# Fitting a nanobody to a mixed polar and greasy face of thioredoxin

A surface that interleaves charged, polar and hydrophobic groups poses a sorting problem. A binder has to cover the greasy parts while finding partners for the polar groups it takes out of water. The target here, bacterial thioredoxin, presented such a surface to a 118-residue nanobody.

Target sequence: MEVNESNFKEFTGEKDRLVVLDFWAEWCGPCRMLAPVLEEIGTEYPEVAFGKVNVDEEAGLAQMFGIVSIPTLVFMKNGKIIKKSVGYLDADGLRAVLDGLI

Starting nanobody: EVQLQASGGGLVQPGGSLRLSCAASGITVSKNYMSWYRQAPGKQREVVATILKLGTTLYQDSVEGRFTISRDMAKNTVYLQMNSLKPEDTAVYFCNALVSYRGGGQYWGQGTQVTVSS

Co-folded model of the target and the binder:
């Protein structure tokens, strides 16, 4: 799901639901490699909300989350950051992170 | 020539309030991302509040509910209302303007000192 200024608070505000934000850009090759990984994992973890934030369109969100390199995955629950993962993750890596957070 | 002039800091007792102002020139506050950062002694500078282009406000967890960021477009000024101040809020506060994520688009004001002490 595309996350922007208009929907950010609603998307990240659902109580007790794990939210994963993918900070990405069109010019970022590793970001494009991560996209199909997130799609695959999304079908395996339907209880987890997956959103993507385009840093070129939503620079303020990227700044507020301290995003200094992309891709970065931000894991949130109840409006709070519980983990950041900088760089590309394959499906096994992402499963390991999610299993540790659920 | 973008200039950001921060003011309004001072010494205040715990539980007190301060209002910081950031007067901008060379940039329009409603067309860019405006933020307040702070830097305590021996710590890294951290974002405490951001106002996005459509007016959405975002806050660091430790200040949410106590601080309010706002802007006055007629004066081209951003404010930070700080209520229920704690000693942990002691820092130099900086105004920041972000035009774009990729390079060359970030501007900083001079800091204004906020000290919360009995």
């Amino acid at each position: 799901m595309e996350v922007n200024e208009s929907n950010f608070k609603e998307f990240t505000g659902e109580k007790d639901r794990l939210v994963v934000l993918d900070f990405w850009a069109e010019w970022c090759g590793p970001c494009r490699m991560l996209a199909p990984v997130l799609e695959e994992i999304g079908t395996e973890y339907p209880e987890v909300a997956f959103g993507k934030v385009n840093v070129d369109e939503e620079a303020g969100l990227a700044q507020m989350f301290g995003i200094v390199s992309i891709p970065t995955l931000v894991f949130m629950k109840n409006g709070k950051i519980i983990k950041k993962s900088v760089g590309y993750l394959d499906a096994d890596g992402l499963r390991a992170v999610l299993d540790g957070l659920i | 020539e973008v200039q950001l002039q921060a003011s309004g800091g001072g010494l205040v007792q715990p539980g007190g309030s301060l209002r910081l102002s950031c007067a901008a020139s060379g940039i329009t506050v409603s067309k860019n991302y405006m933020s307040w950062y702070r830097q305590a002694p021996g710590k890294q500078r951290e974002v405490v509040a951001t106002i996005l282009k459509l007016g959405t406000t975002l806050y660091q967890d430790s200040v949410e509910g106590r601080f309010t960021i706002s802007r006055d477009m007629a004066k081209n000024t951003v404010y930070l209302q700080m209520n229920s101040l704690k000693p942990e809020d002691t820092a130099v506060y900086f105004c920041n303007a972000l035009v774009s994520y990729r390079g060359g688009g970030q501007y900083w004001g001079q800091g204004t000192q906020v000290t919360v002490s009995s």

All structures and binding effects described here were computed, and only experiments could confirm them. Numbering runs sequentially along each chain and follows no antibody scheme.

In the starting model, the nanobody's CDR2 loop hydrogen bonded to target E5 and K9. CDR3 reached toward target W27, V55 and I67, and several binder side chains surrounded Q63 on the target's A59–M64 helix. A script chose the replacements, building each variant on the current lead.

## L58->I/Y101->L

L58->I/Y101->L ranked far worse than the starting design. Binder L58 in CDR2 had rested on target F8 and M64, while Y101 in CDR3 lay against V55 and A62 and hydrogen bonded to the I67 backbone. The variant had no reliable pose, so neither the altered branching nor the lost ring could be singled out.

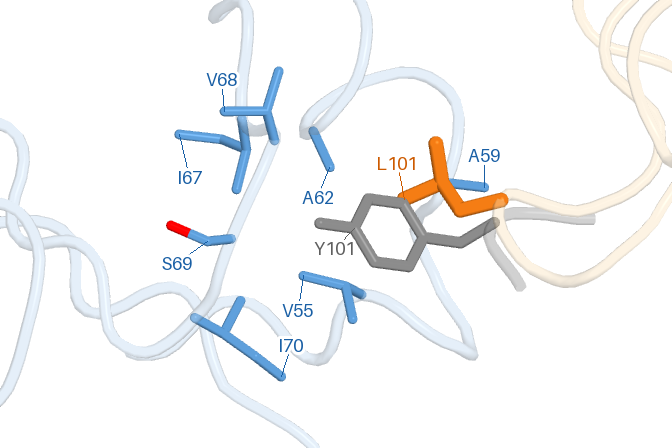
Y101->L near target V55, A62 and I67, with the old side chain gray, the new one orange and target residues blue. Dashes in these pictures mark polar contacts in a single prediction; the description keeps to bonds found in a majority of the models.

## L58->R/R102->L

This pair was predicted to destabilize the complex severely. It put a charge where binder L58 had met hydrophobic F8 and M64, and removed the CDR3 arginine that lay against target W27. Either could plausibly be costly, but the model found no convincing placement.

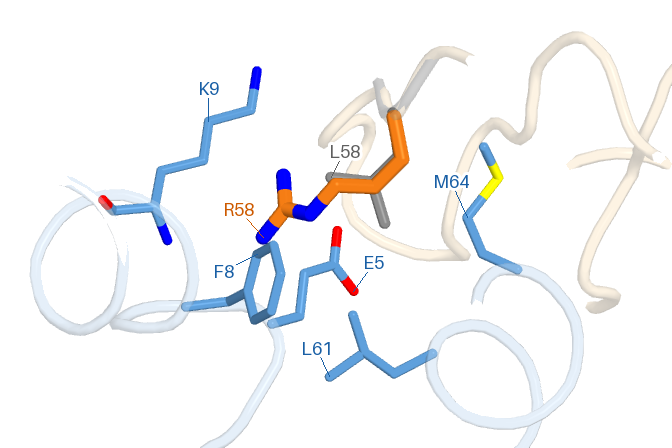
L58->R beside target F8 and M64, with the variant laid onto the earlier design's pose.

## T50->M/Y101->F

T50->M/Y101->F ranked far better and became the current lead. In CDR2, binder T50 had only grazed target G60 and M64, whereas the longer methionine settled against both and against Q63. F101 gave up tyrosine's hydrogen bond but kept V55 and A62 and added packing on I67. Binder Q106 lost its bond to Q63. Better nonpolar packing probably outweighed these losses, though the credit could not be divided.

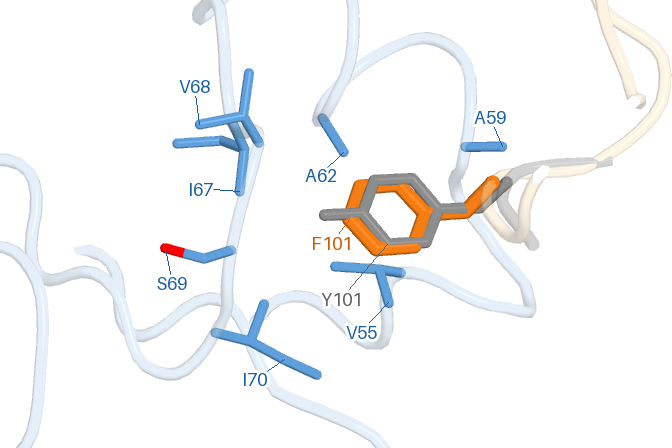
Y101->F among target V55, A62 and I67.

## Y33->I/L98->Y

A large drop in rank followed Y33->I/L98->Y. Binder Y33 in CDR1 had covered target A59 and G60 and bonded to the E57 backbone, and L98 in CDR3 had touched A59 and Q63. Moving bulk from one position to the other may have spoiled the fit over the helix, but no trustworthy pose emerged.

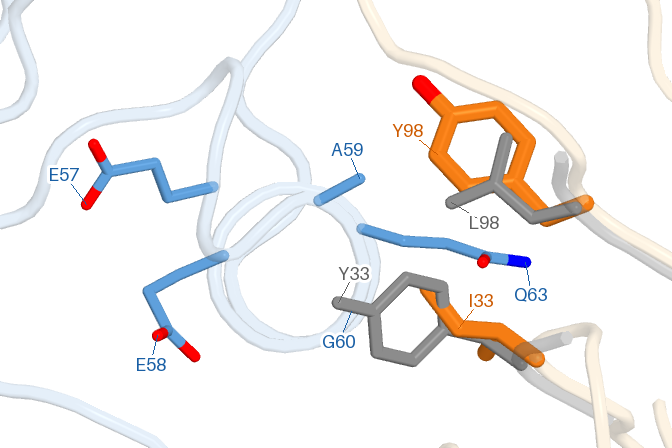
Y33->I/L98->Y near target E57, A59, G60 and Q63.

## Y33->H/F101->L

This variant ranked worse than the current lead. The smaller H33 kept target G60 but lost A59 and the bond to E57. L101 withdrew from V55, A62 and I67 and merely brushed A59, suggesting that leucine could not fill the space the ring had occupied. Binder K53 also lost its backbone bond to target E5.

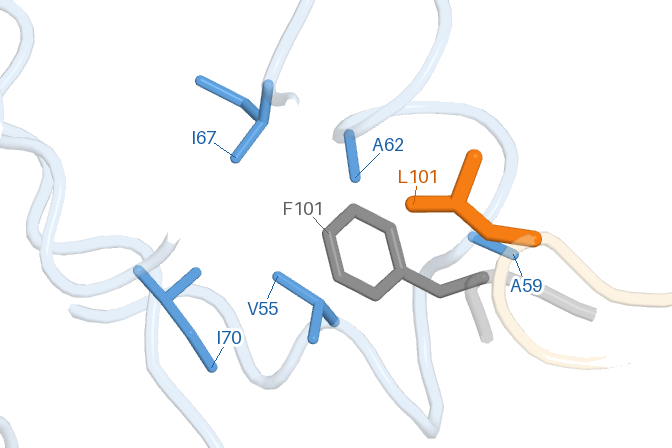
F101->L near target V55, A59, A62 and I67.

## L52->K/Q106->H

Strong destabilization was predicted for L52->K/Q106->H. Binder L52 in CDR2 had nestled against target E5, G60 and L61, while Q106 in CDR3 hardly reached Q63. Lysine might seem a natural partner for E5, but it would also bring charge to L61. With no dependable pose, that explanation remained a guess.

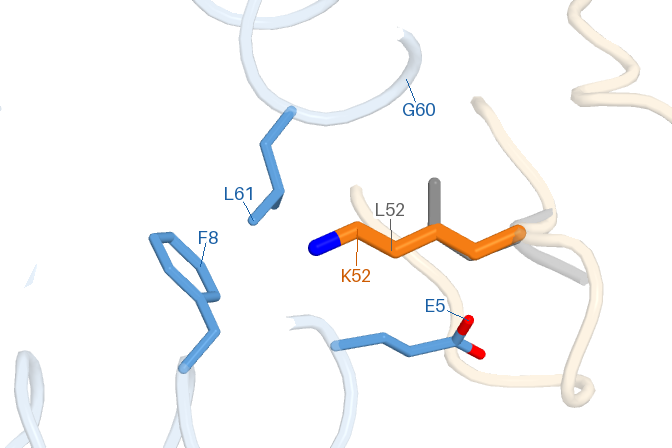
L52->K near target E5, G60 and L61, with the variant laid onto the earlier design's pose.

## Y33->R/F101->P

Y33->R/F101->P ranked far worse. It removed the binder's aromatic rings over target A59 and G60 and against V55, A62 and I67. Proline may also have constrained the CDR3 backbone, although the variant could not be placed with confidence.

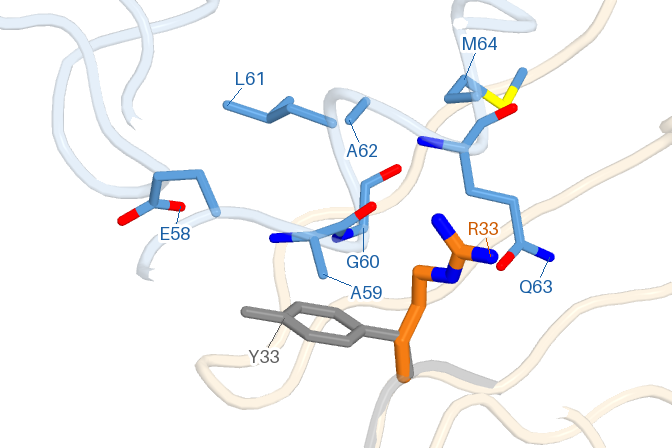
Y33->R near target A59 and G60, with the variant laid onto the earlier design's pose.

## L54->H/T57->Y

These CDR2 replacements were predicted to destabilize the complex greatly. Binder L54 had packed on target E5 and bonded to it through the backbone, and the T57 backbone had bonded to K9. Such bonds depend on loop shape, which the new rings may have disturbed. No credible pose was available to check this.

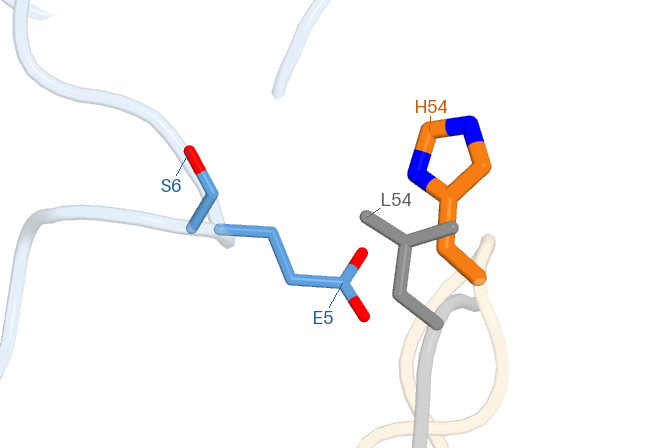
L54->H beside target E5 and S6.

## M50->T/Q106->N

M50->T/Q106->N ranked worse. Back as threonine, binder position 50 lost its packing on target G60, Q63 and M64, while N106 stayed as marginal to Q63 as glutamine had been. The contacts pointed to methionine's reach as the likelier loss, without isolating it.

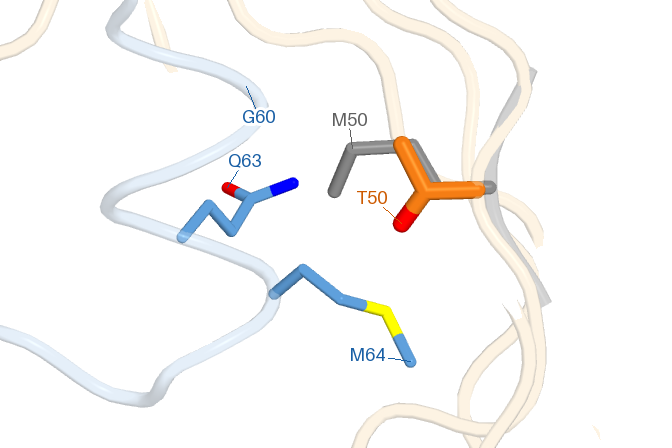
M50->T facing target G60, Q63 and M64.

## K53->L/Q106->R

K53->L/Q106->R was predicted to stabilize the complex and became the current lead. Binder position 53 in CDR2 held target E5 through its backbone both before and after. The longer R106 formed a hydrogen bond to Q63, while Y33 lost its bond to E57. Arginine's reach may have helped, but the contacts revealed no role for the leucine side chain.

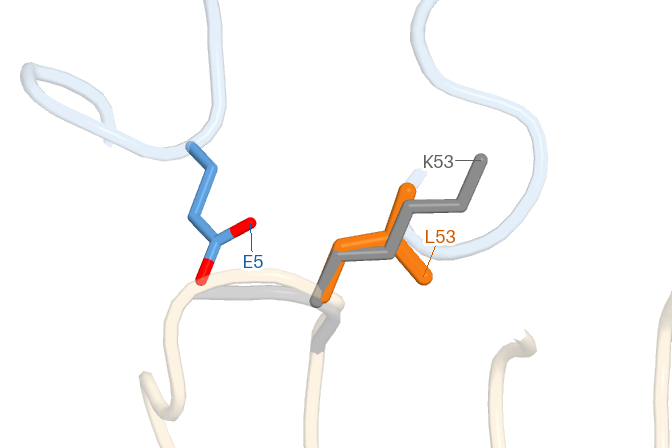
K53->L beside target E5.

## L53->M/R106->K

Conservative as it looked, this pair ranked far worse. Binder M53 kept the backbone bond to target E5, K106 failed to keep the bond to Q63, and Y33 regained its bond to E57. Lysine may have been a poor substitute for arginine's broad hydrogen-bonding group, though these small changes hardly explained so large a fall.

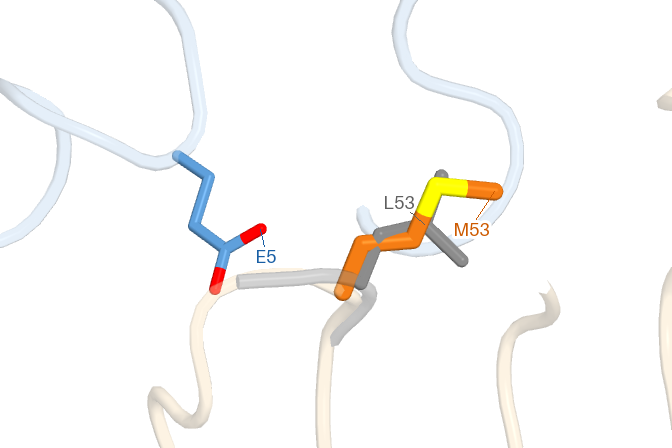
L53->M beside target E5.

## L98->N/V99->R

L98->N/V99->R ranked better and was carried forward as the current lead. Binder N98 gave up leucine's contact with target A59 but stayed against Q63 and hydrogen bonded to it, as one amide readily can with another. R99 skimmed A59, where valine had made no lasting contact. Elsewhere, binder S35 bonded to Q63 and F101 reached I70, while R106 released Q63. The gain may therefore have come from a wider resettling of CDR3.

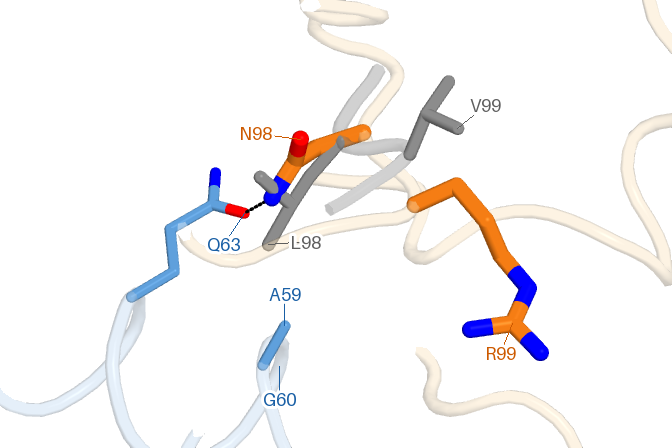
L98->N/V99->R near target A59, G60 and Q63.

## L58->M/F101->W

Destabilization was predicted for L58->M/F101->W. Binder M58 added target L61 and F65 to its contacts. W101 kept W27, V55, A62, I67 and I70, spread onto A59, V68 and S69, and bonded to the I67 backbone. The richer contacts did not explain the outcome, and they showed that touching more of the target need not raise the rank.

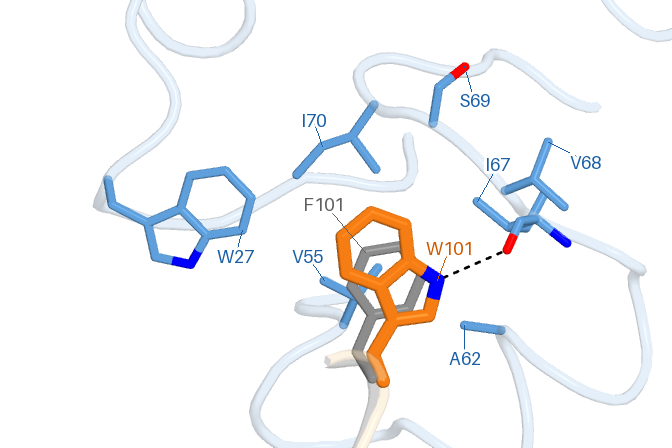
F101->W among target W27, V55, A62, I67 and I70.

## L53->F/F101->M

This variant ranked far worse. Binder F53 preserved the backbone bond to target E5, but M101 retained only V55 and I67, losing W27, A62 and I70. A flexible chain probably covered this patch less well than a flat ring, though F53 may have contributed.

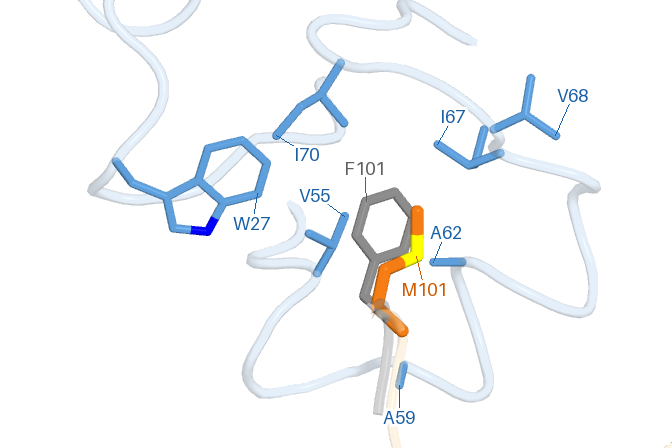
F101->M near target W27, V55, A62, I67 and I70.

## S35->I/L54->K

S35->I/L54->K was predicted to destabilize the complex. In CDR1, binder I35 pressed against target Q63 where serine had hydrogen bonded, possibly crowding a polar site. K54 kept leucine's contacts with E5. Nearby packing shifted too: binder L52 lost L61, and L58 took over from T56 against K9.

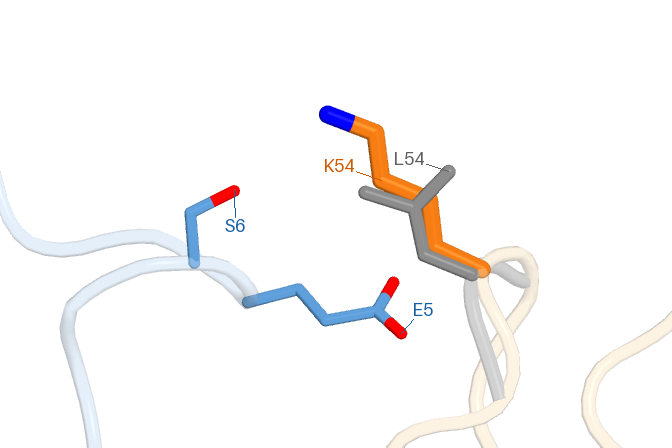
L54->K beside target E5 and S6.

## S35->A/Y59->Q

The rank barely moved with S35->A/Y59->Q, and the current lead was kept. Binder A35 lost the hydrogen bond to target Q63, while position 59 in CDR2 remained at the fringe of M64. Serine's bond thus seemed dispensable, which suggested that bulk had mattered more in the isoleucine variant.

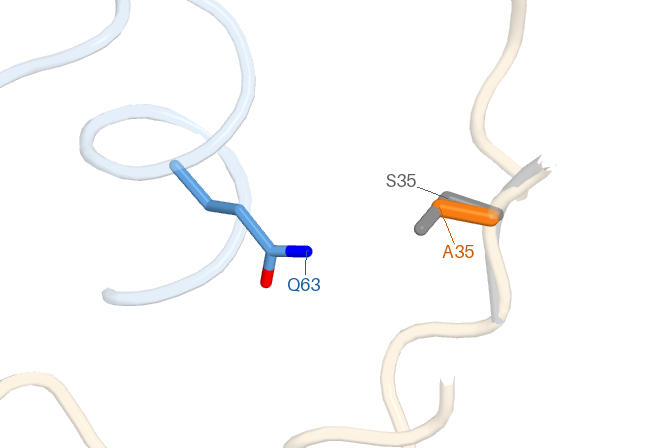
S35->A facing target Q63.

## L54->Y/S100->R

L54->Y/S100->R ranked about level with the current lead and was not adopted. Binder Y54 kept the packing and backbone bond to target E5, and R100 in CDR3 only brushed A59, as serine had. Binder L52 lost its contact with L61. Position 54 could evidently accommodate a ring, so size alone was unlikely to explain the earlier histidine variant.

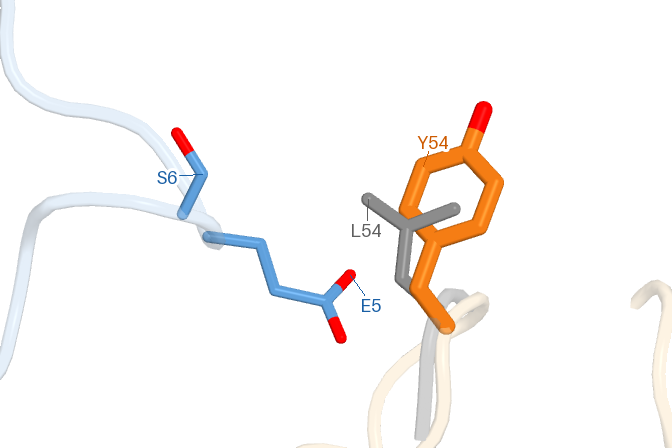
L54->Y beside target E5 and S6.

## What this target wants from a binder

The best design overall carried T50->M/K53->L/L98->N/V99->R/Y101->F/Q106->R. It ranked far better than the start and had a confidently predicted interface.

Final nanobody: EVQLQASGGGLVQPGGSLRLSCAASGITVSKNYMSWYRQAPGKQREVVAMILLLGTTLYQDSVEGRFTISRDMAKNTVYLQMNSLKPEDTAVYFCNANRSFRGGGRYWGQGTQVTVSS

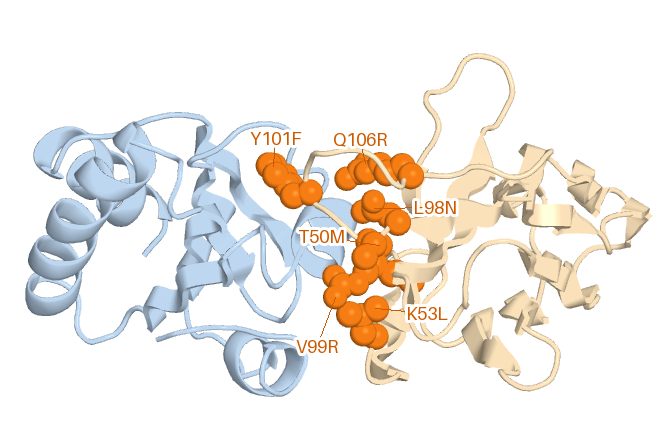
The final complex, with the target pale blue, the binder pale orange and side chains that differ from the start as orange spheres.

The predictions favored phenylalanine at binder position 101, set among target W27, V55, A62, I67 and I70, with R102 alongside W27. They also favored hydrophobic cover around the helix: binder M50 and V47 on M64, L52 on G60 and L61, L58 on F8 and M64, and Y33 over A59 and G60.

Target Q63 was best served by polar partners, namely binder Y37, N96 and N98, with a small residue at 35. Target E5 and K9 were held largely by the backbone of binder residues 53–57, so preserving that loop's shape appeared important. L53, R99 and R106 came with improvements, but their side chains had no clear role in the final interface.

The predictions argued against charge at binder positions 52 and 58, nonaromatic residues at 101, bulk at 35 and replacing Y33. Even the larger tryptophan at 101 brought no gain. Because every variant changed a pair of residues, these preferences remain inferences about the individual positions.